A tryptophan just short of the C-terminus was the landmark of this site on a bacterial DUF4430 domain-containing protein. It lay among loops, with a second exposed tryptophan elsewhere on the same binding surface. The binder was a 118-residue nanobody, numbered here sequentially along its chain. All structures and binding outcomes came from prediction, and none was measured.

Target sequence: MKVAITPGFSELFIVVNPTGKITREGLLTINMPWLYAPWPDARETGVIETEVEGDTPRALLAALAEAYKHAGVDFEPISPKTNDMDEDYDVWINDKNYVAIPDGINTRLKDGDRVKVKILWRWDG

Starting nanobody: QVQLQESGGGLVQPGGSLRLSCAASGSTSNIYGMGWYRQVPGKERELVATILPGSIRTFADSARGRFTISRGNAKNTVYLQMNNLKPEDTAVYYCWSQSYPYDYDGTWGQGTQVTVSS

Here is the predicted structure of the unmutated complex.
Amino acid sequence: MKVAITPGFSELFIVVNPTGKITREGLLTINMPWLYAPWPDARETGVIETEVEGDTPRALLAALAEAYKHAGVDFEPISPKTNDMDEDYDVWINDKNYVAIPDGINTRLKDGDRVKVKILWRWDG
Amino acid sequence: QVQLQESGGGLVQPGGSLRLSCAASGSTSNIYGMGWYRQVPGKERELVATILPGSIRTFADSARGRFTISRGNAKNTVYLQMNNLKPEDTAVYYCWSQSYPYDYDGTWGQGTQVTVSS
């Protein structure tokens, strides 16, 4: 599947097989300096466009993790210990939390589906 | 302000391991990320590893595969696990914290000496 990824402050907004132009959302400060490491040219547009194997949020996240690993960034939203979402991450599929969806992150994605990955800020005092 | 307290440095033989610790205190609600730099006399400080929100980790090429970085259970503690140490890893290791993604000045610890003797 083709995906277009745009950043929020601490989120990834992902559109599956987009049919129109995807542009960077607003002028928000990006809190993810590692974001463009596998795709440095995307820094200019603010939009990562790539193709990944599979059709589920699990497959999407696994492919992103592999791309980041090759760029020297250890990004593991799916915990290898539990084979489920790491506690620092949350996922919405078309504005529904994955916990409320019967197949969760194994849900089959369709063209134009929206996946939001939120990175929870856990660095507290 | 943030204060950083390092520990765990020492003398080790080639192929050995060390675990460095850094505890942050003070205004820790402002920490975006933490990490480790090292400095060999006569050279600039170089990045070794960082840990960011979501447990995102970055490594210098020289550290990849041999070092790991993690958060401890204690508040605002970071560990650098160094394995398969080599003489070229001999340096002063500095804990470092940043208040935002591109804060290059940051806050530094006092440093801890790591010596790998052949």

At the start, the nanobody's Ile31, Met34, Ile51, Arg71 and Val78 surrounded that landmark, target Trp123. CDR2 lay across target Trp34, Phe75 and Trp121. Each candidate was built on the best design so far, called the template, and compared with it. Below, residues belong to the nanobody unless marked as the target's.

Introducing threonine 28 to serine, isoleucine 56 to arginine and phenylalanine 59 to leucine gave a large decline in predicted binding. The candidate could not be placed reliably on the target. Thr28 and Phe59 had only grazed the surface, whereas Ile56 in CDR2 had rested against target Trp34 and Phe75. A charge in that aromatic patch was a plausible cause, though it was not tested alone.

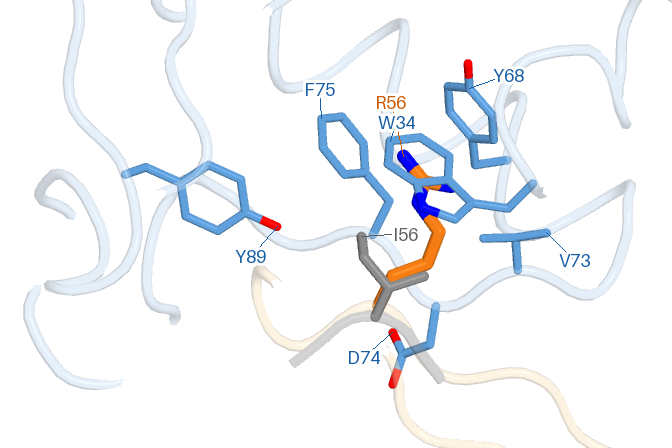
Isoleucine 56 to arginine, laid onto the template's pose near target Trp34 and Phe75, with the old side chain gray, the new one orange and target residues blue. The close-ups each come from a single predicted structure, whose polar contacts are dashed; a bond that most other predictions lack is treated as absent in the text.

The candidate with isoleucine 31 to valine and tyrosine 102 to phenylalanine was predicted to bind worse, and its position was uncertain. Valine shortened a CDR1 side chain that had leaned on target Trp123, while Tyr102 in CDR3 had held no stable contact. Lost reach toward the tryptophan may have mattered.

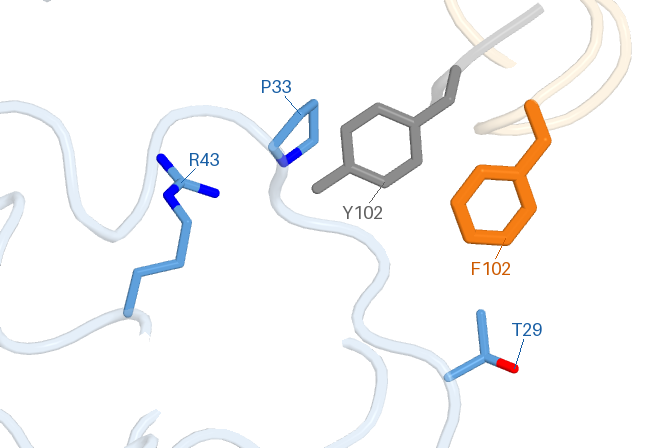
Tyrosine 102 to phenylalanine, laid onto the template's pose near target Thr29, Pro33 and Arg43.

With tyrosine 32 to phenylalanine and threonine 58 to proline, modelled binding fell far below the template's. No dependable complex emerged. Phenylalanine lacked the hydroxyl of Tyr32, which had hydrogen-bonded to the backbone of target Asn31. Proline may also have distorted CDR2 where it skirted target Gly72 and Val73.

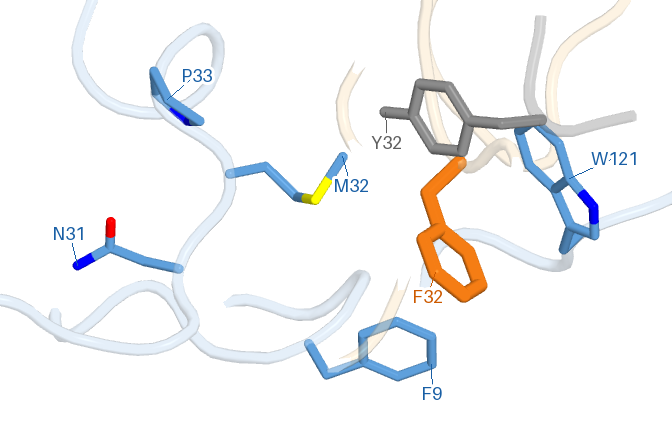
Tyrosine 32 to phenylalanine, with target Asn31, Met32 and Pro33.

For tyrosine 100 to methionine, expected binding was on par with the template's. This CDR3 position had lacked a steady partner, and methionine reached target Phe9. Tyr104 also took over from Pro101 against target Asn31, so the loop seemed to trade contacts without net benefit.

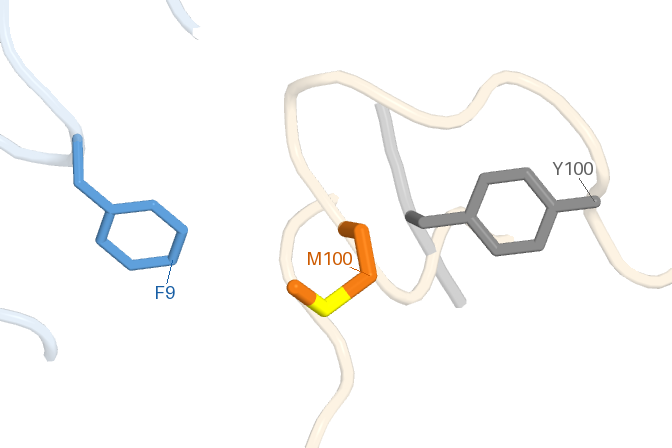
Tyrosine 100 to methionine, with target Phe9.

Introducing threonine 28 to serine alone brought no real shift in predicted binding. A faint CDR1 contact with target Trp123 and Asp124 disappeared, and Tyr102 gained a hydrogen bond to the backbone of target Thr29. This suggested that the first candidate had suffered from its mutations at 56 or 59.

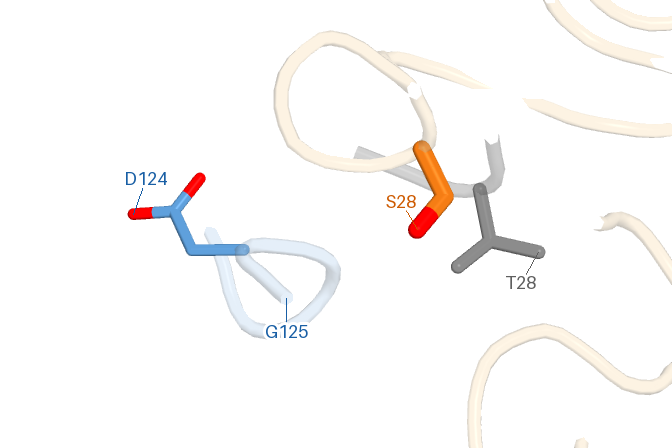
Threonine 28 to serine, with target Asp124 and Gly125.

The serine 55 to threonine candidate was computed to bind about the same. Serine had brushed target Asp74 and Asp88, and threonine hydrogen-bonded to the latter. Arg57 settled against target Asp74, and Phe59 made a backbone bond with target Gly72. These additions did not earn it the template's place, perhaps because water competes well for exposed polar groups.

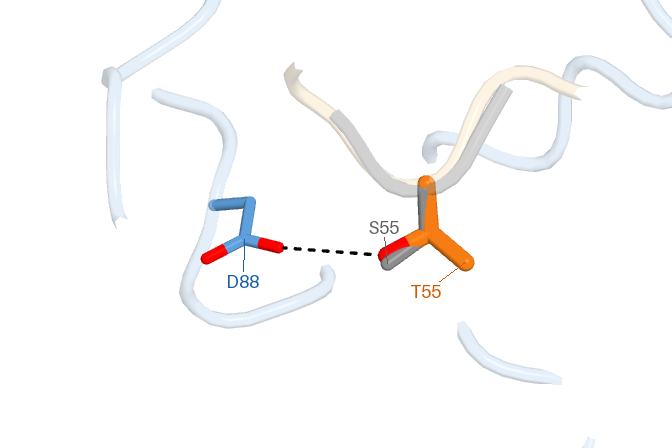
Serine 55 to threonine, with target Asp88.

Serine 29 to tyrosine with glycine 54 to phenylalanine underperformed the template by a wide margin in the prediction, leaving the binding geometry unresolved. Ser29 had had no regular partner, but the backbone of Gly54 had hydrogen-bonded to target Tyr89. A bulky ring could have blocked that close approach or strained the CDR2 turn.

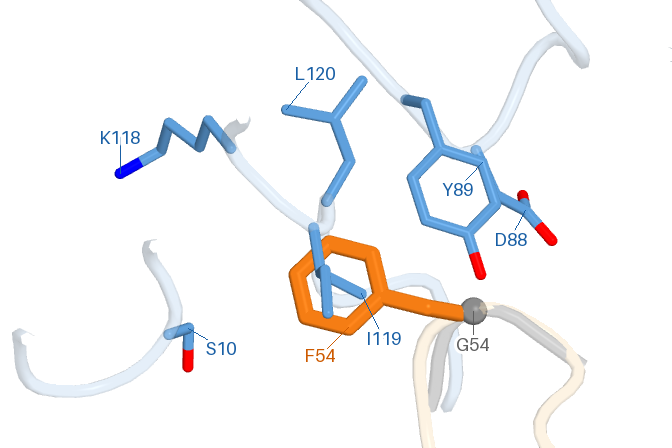
Glycine 54 to phenylalanine, laid onto the template's pose near target Asp88, Tyr89 and Ile119.

For serine 29 to arginine, serine 55 to aspartate and phenylalanine 59 to isoleucine, expected binding was weaker. The candidate found no convincing placement. None of the original residues had made more than a glancing contact, but aspartate put a negative charge near target Asp74 and Asp88. Repulsion was one possible explanation.

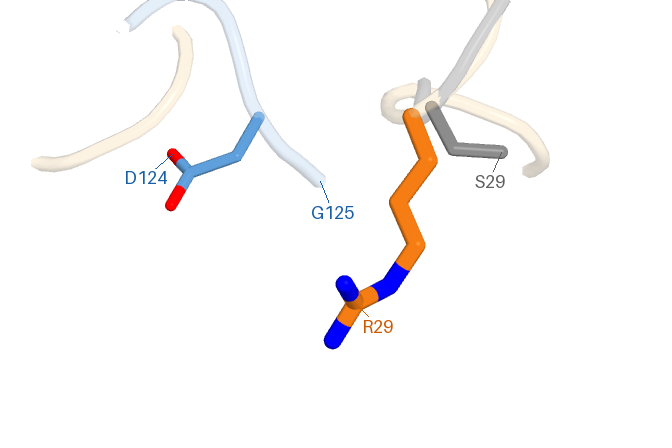
Serine 29 to arginine, laid onto the template's pose near target Asp124 and Gly125.

Introducing threonine 28 to isoleucine, serine 29 to phenylalanine and serine 99 to lysine left predicted binding essentially unchanged. Ile28 only skimmed target Trp123, and the other two positions stayed unengaged. Ile51 slipped off target Trp123 and Pro101 off target Asn31 at no evident cost. The tolerance of a ring at 29 cast suspicion on position 54 in the earlier tyrosine and phenylalanine pair.

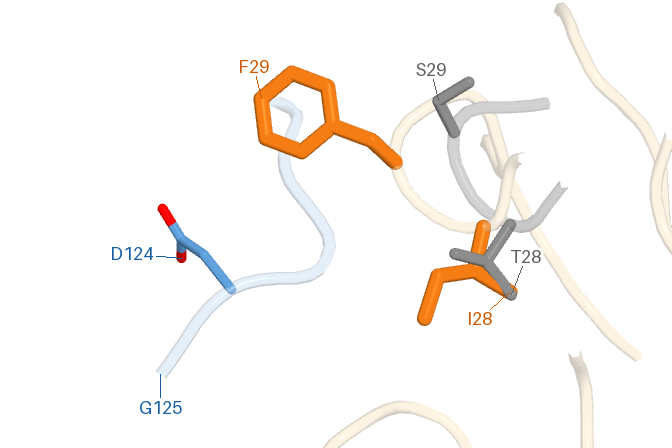
Threonine 28 to isoleucine and serine 29 to phenylalanine, with target Asp124 and Gly125.

The candidate with methionine 34 to arginine and isoleucine 56 to asparagine was modelled as binding far worse, with no trustworthy pose. Met34 had touched target Trp123, and Ile56 had covered target Trp34 and Phe75. Both mutations replaced a hydrophobic partner of aromatic rings with a polar one, and either could have been responsible.

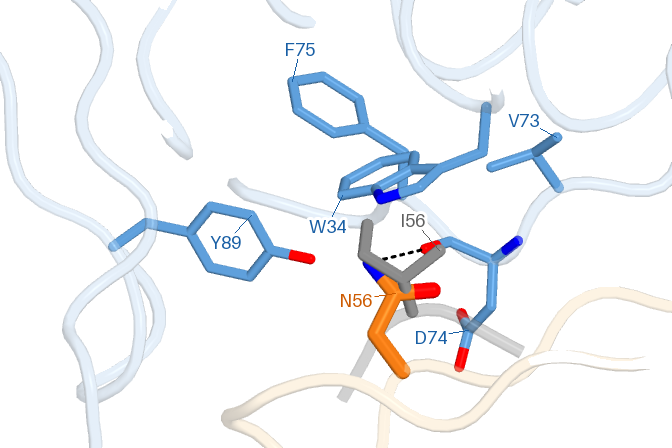
Isoleucine 56 to asparagine, with target Trp34, Asp74 and Phe75.

With tyrosine 32 to tryptophan and glycine 54 to lysine, computed binding dropped far beneath the template's. Its placement remained doubtful. The mutations altered the residues that had hydrogen-bonded to target Asn31 and Tyr89. Both added bulk, which may have been unwelcome even though the lysine had target aspartates nearby.

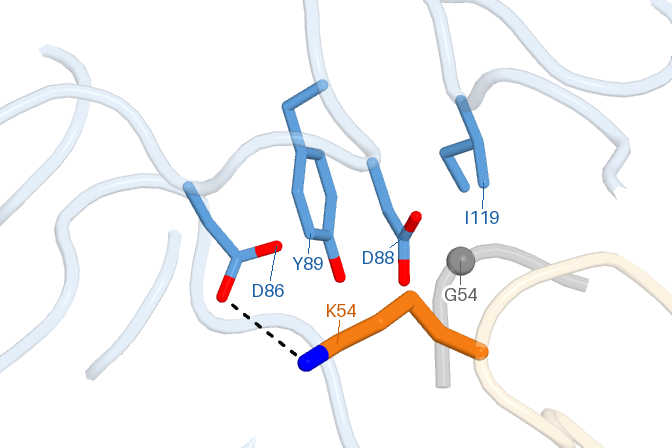
Glycine 54 to lysine, with target Asp86, Asp88 and Tyr89.

For asparagine 30 to serine, isoleucine 31 to leucine and leucine 52 to phenylalanine, expected binding was far stronger, and this candidate became the template. Position 30 stayed free of the target, and Leu31 kept the contact with target Trp123. Phe52 in CDR2 covered target Pro33 as well as Trp34, a natural pairing of rings.

Elsewhere, Tyr32 met target Met32 and hydrogen-bonded to target Trp34, Phe59 formed a backbone bond with target Gly72, and Pro101 left target Asn31. The broader aromatic contact offered a likely explanation, but no mutation was tested separately.

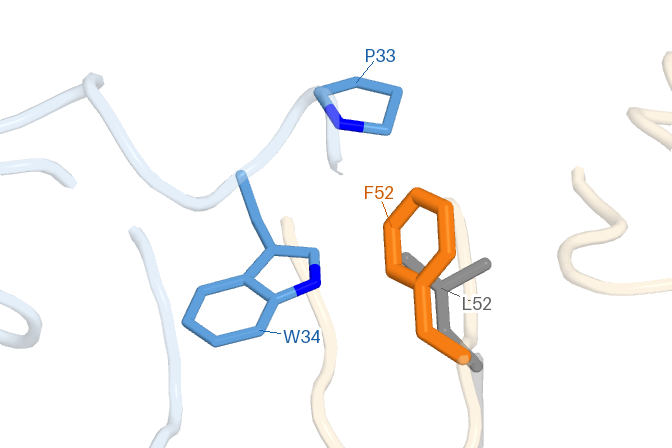
Leucine 52 to phenylalanine, with target Pro33 and Trp34.

Introducing serine 55 to arginine into this template gave no appreciable change in predicted binding. Where serine had hardly reached the target, arginine formed salt bridges with target Asp86 and Asp88. As with threonine, new polar bonds here apparently did little more than repay the cost of displacing water.

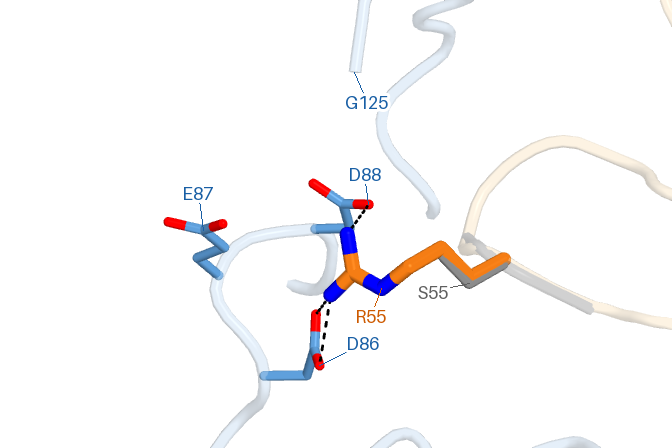
Serine 55 to arginine, with target Asp86, Glu87 and Asp88.

The tyrosine 102 to proline candidate was predicted to bind worse. Tyr102 had by then been lying against target Leu27, and proline touched target Ile30 instead. Arg64 gained contact with target Gly72 and Trp96 with target Pro33, but the hydrogen bonds from Tyr32 to target Trp34 and from Gln98 to the backbone of target Asn31 were lost. Proline may have reshaped CDR3 unfavorably.

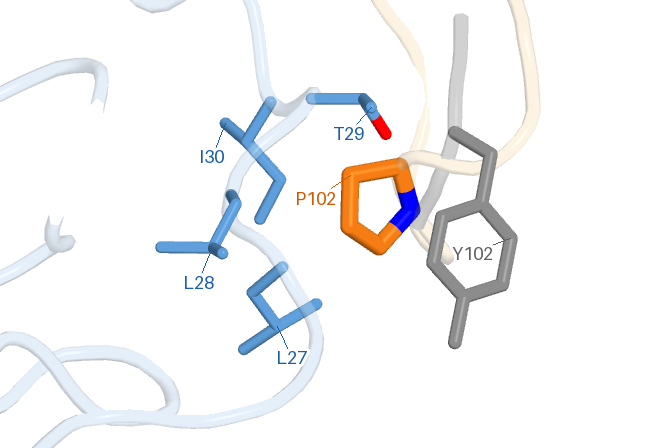
Tyrosine 102 to proline, with target Leu27, Thr29 and Ile30.

Glutamine 98 to glycine with tyrosine 104 to aspartate underperformed the template in modelled binding. Gln98 had hydrogen-bonded to the backbone of target Asn31 and touched target Pro33, and glycine did neither. Asp104 made a backbone bond to target Asn31, which tyrosine had only brushed, but the nanobody shifted.

Tyr32 moved its hydrogen bond from target Trp34 to Asn31, and Asn76 reached target Trp123. Phe59 lost its bond to target Gly72, and Tyr100 left target Trp121. Gln98 may have helped hold the pose, though the aspartate could also have contributed to the shift.

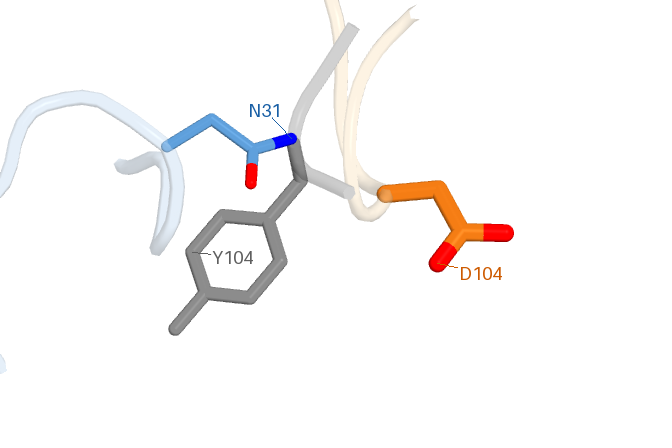
Tyrosine 104 to aspartate, with target Asn31.

For threonine 58 to tyrosine, expected binding was stronger, and the candidate became the template. Threonine had touched target Trp34 and Val73. Tyrosine kept both and extended to target Pro33, Ala37 and Gly72, so its ring probably filled a nonpolar patch that a small side chain had left partly open. Framework Arg64 exchanged a salt bridge with target Asp74 for contact with target Gly72, while Trp96 reached target Pro33 and Gln98 reached target Ile30.

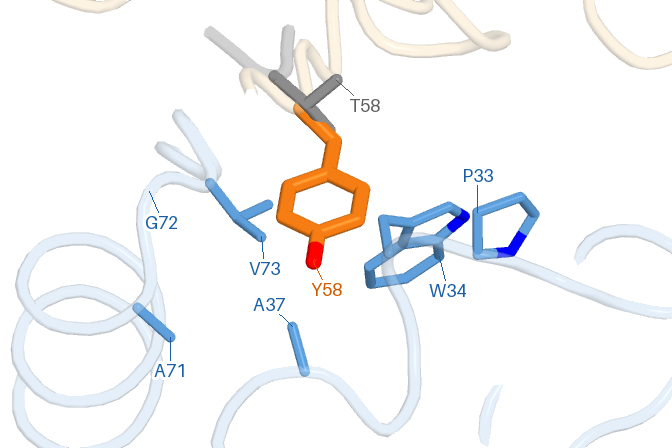
Threonine 58 to tyrosine, with target Pro33, Trp34, Ala37, Gly72 and Val73.

Introducing isoleucine 51 to tyrosine and tyrosine 104 to proline gave an improvement in predicted binding, and the pair was carried forward. Ile51 had scarcely reached target Trp123 in the template, whereas Tyr51 sat against it. Pro104 gave up most of tyrosine's contact with target Thr29, Ile30 and Asn31, including a backbone bond.

Tyr32 left target Ile30 and Trp34 and gained target Phe9. Phe52 added target Met32, Gln98 closed on target Asn31, and Leu31 came away from target Trp123. The new aromatic contact may have outweighed the losses, although proline could have helped by stiffening CDR3.

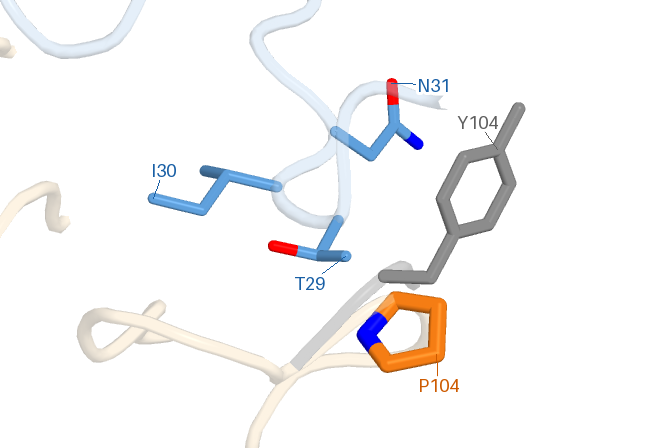
Tyrosine 104 to proline, with target Thr29, Ile30 and Asn31.

The arginine 57 to serine candidate was computed to bind far worse. Serine kept the backbone pairing with target Asp74 and added a hydrogen bond, but no longer lay against that residue as arginine had. These contacts did not explain so large a drop. Losing a positive charge beside an acidic surface may have contributed.

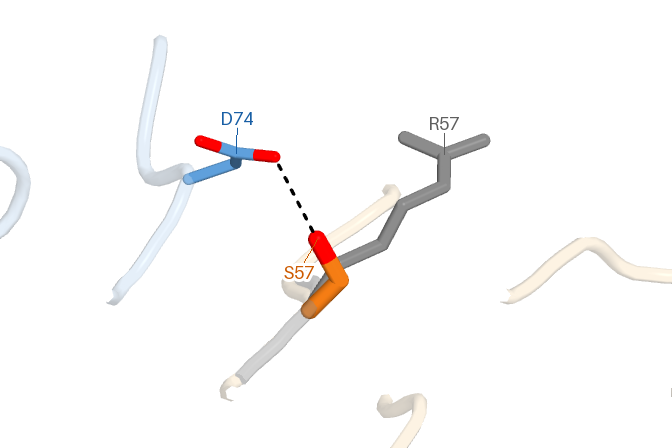
Arginine 57 to serine, with target Asp74.

The best design was therefore the template carrying Ser30, Leu31, Tyr51, Phe52, Tyr58 and Pro104. It was predicted to bind far better than the starting nanobody, with a confidently modelled interface.

Final nanobody: QVQLQESGGGLVQPGGSLRLSCAASGSTSSLYGMGWYRQVPGKERELVATYFPGSIRYFADSARGRFTISRGNAKNTVYLQMNNLKPEDTAVYYCWSQSYPYDPDGTWGQGTQVTVSS

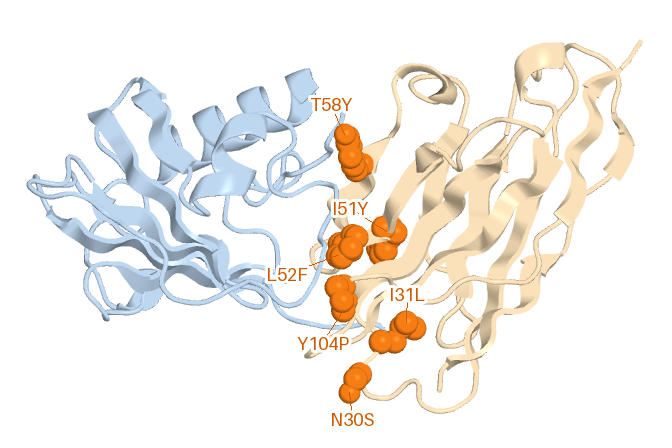
The whole final complex, with the target pale blue, the nanobody pale orange and the side chains that differ from the start as orange spheres.

The predictions favored aromatic and hydrophobic cover for the target's exposed rings. Phe52, Ile56 and Tyr58 enclosed the patch around target Pro33 and Trp34, with tyrosine at 58 the only gain traced to a single mutation. Met34, Tyr51, Arg71 and Val78 surrounded target Trp123, while Tyr32 and Tyr100 met target Phe9 and Trp121. Polar anchors completed the interface: Gly54 at target Tyr89, Arg57 at target Asp74, the Phe59 backbone at target Gly72, and Gln98 at target Asn31.

The predictions argued most directly against serine at 57 and proline at 102. On evidence from combined mutations only, they also disfavored bulk at 54, polar residues at 34 or 56, aspartate at 55, proline at 58, and replacing Tyr32, Phe59 or Gln98. Added polar bonds at 55 and the mutations tried at 28, 99 and 100 offered no predicted advantage.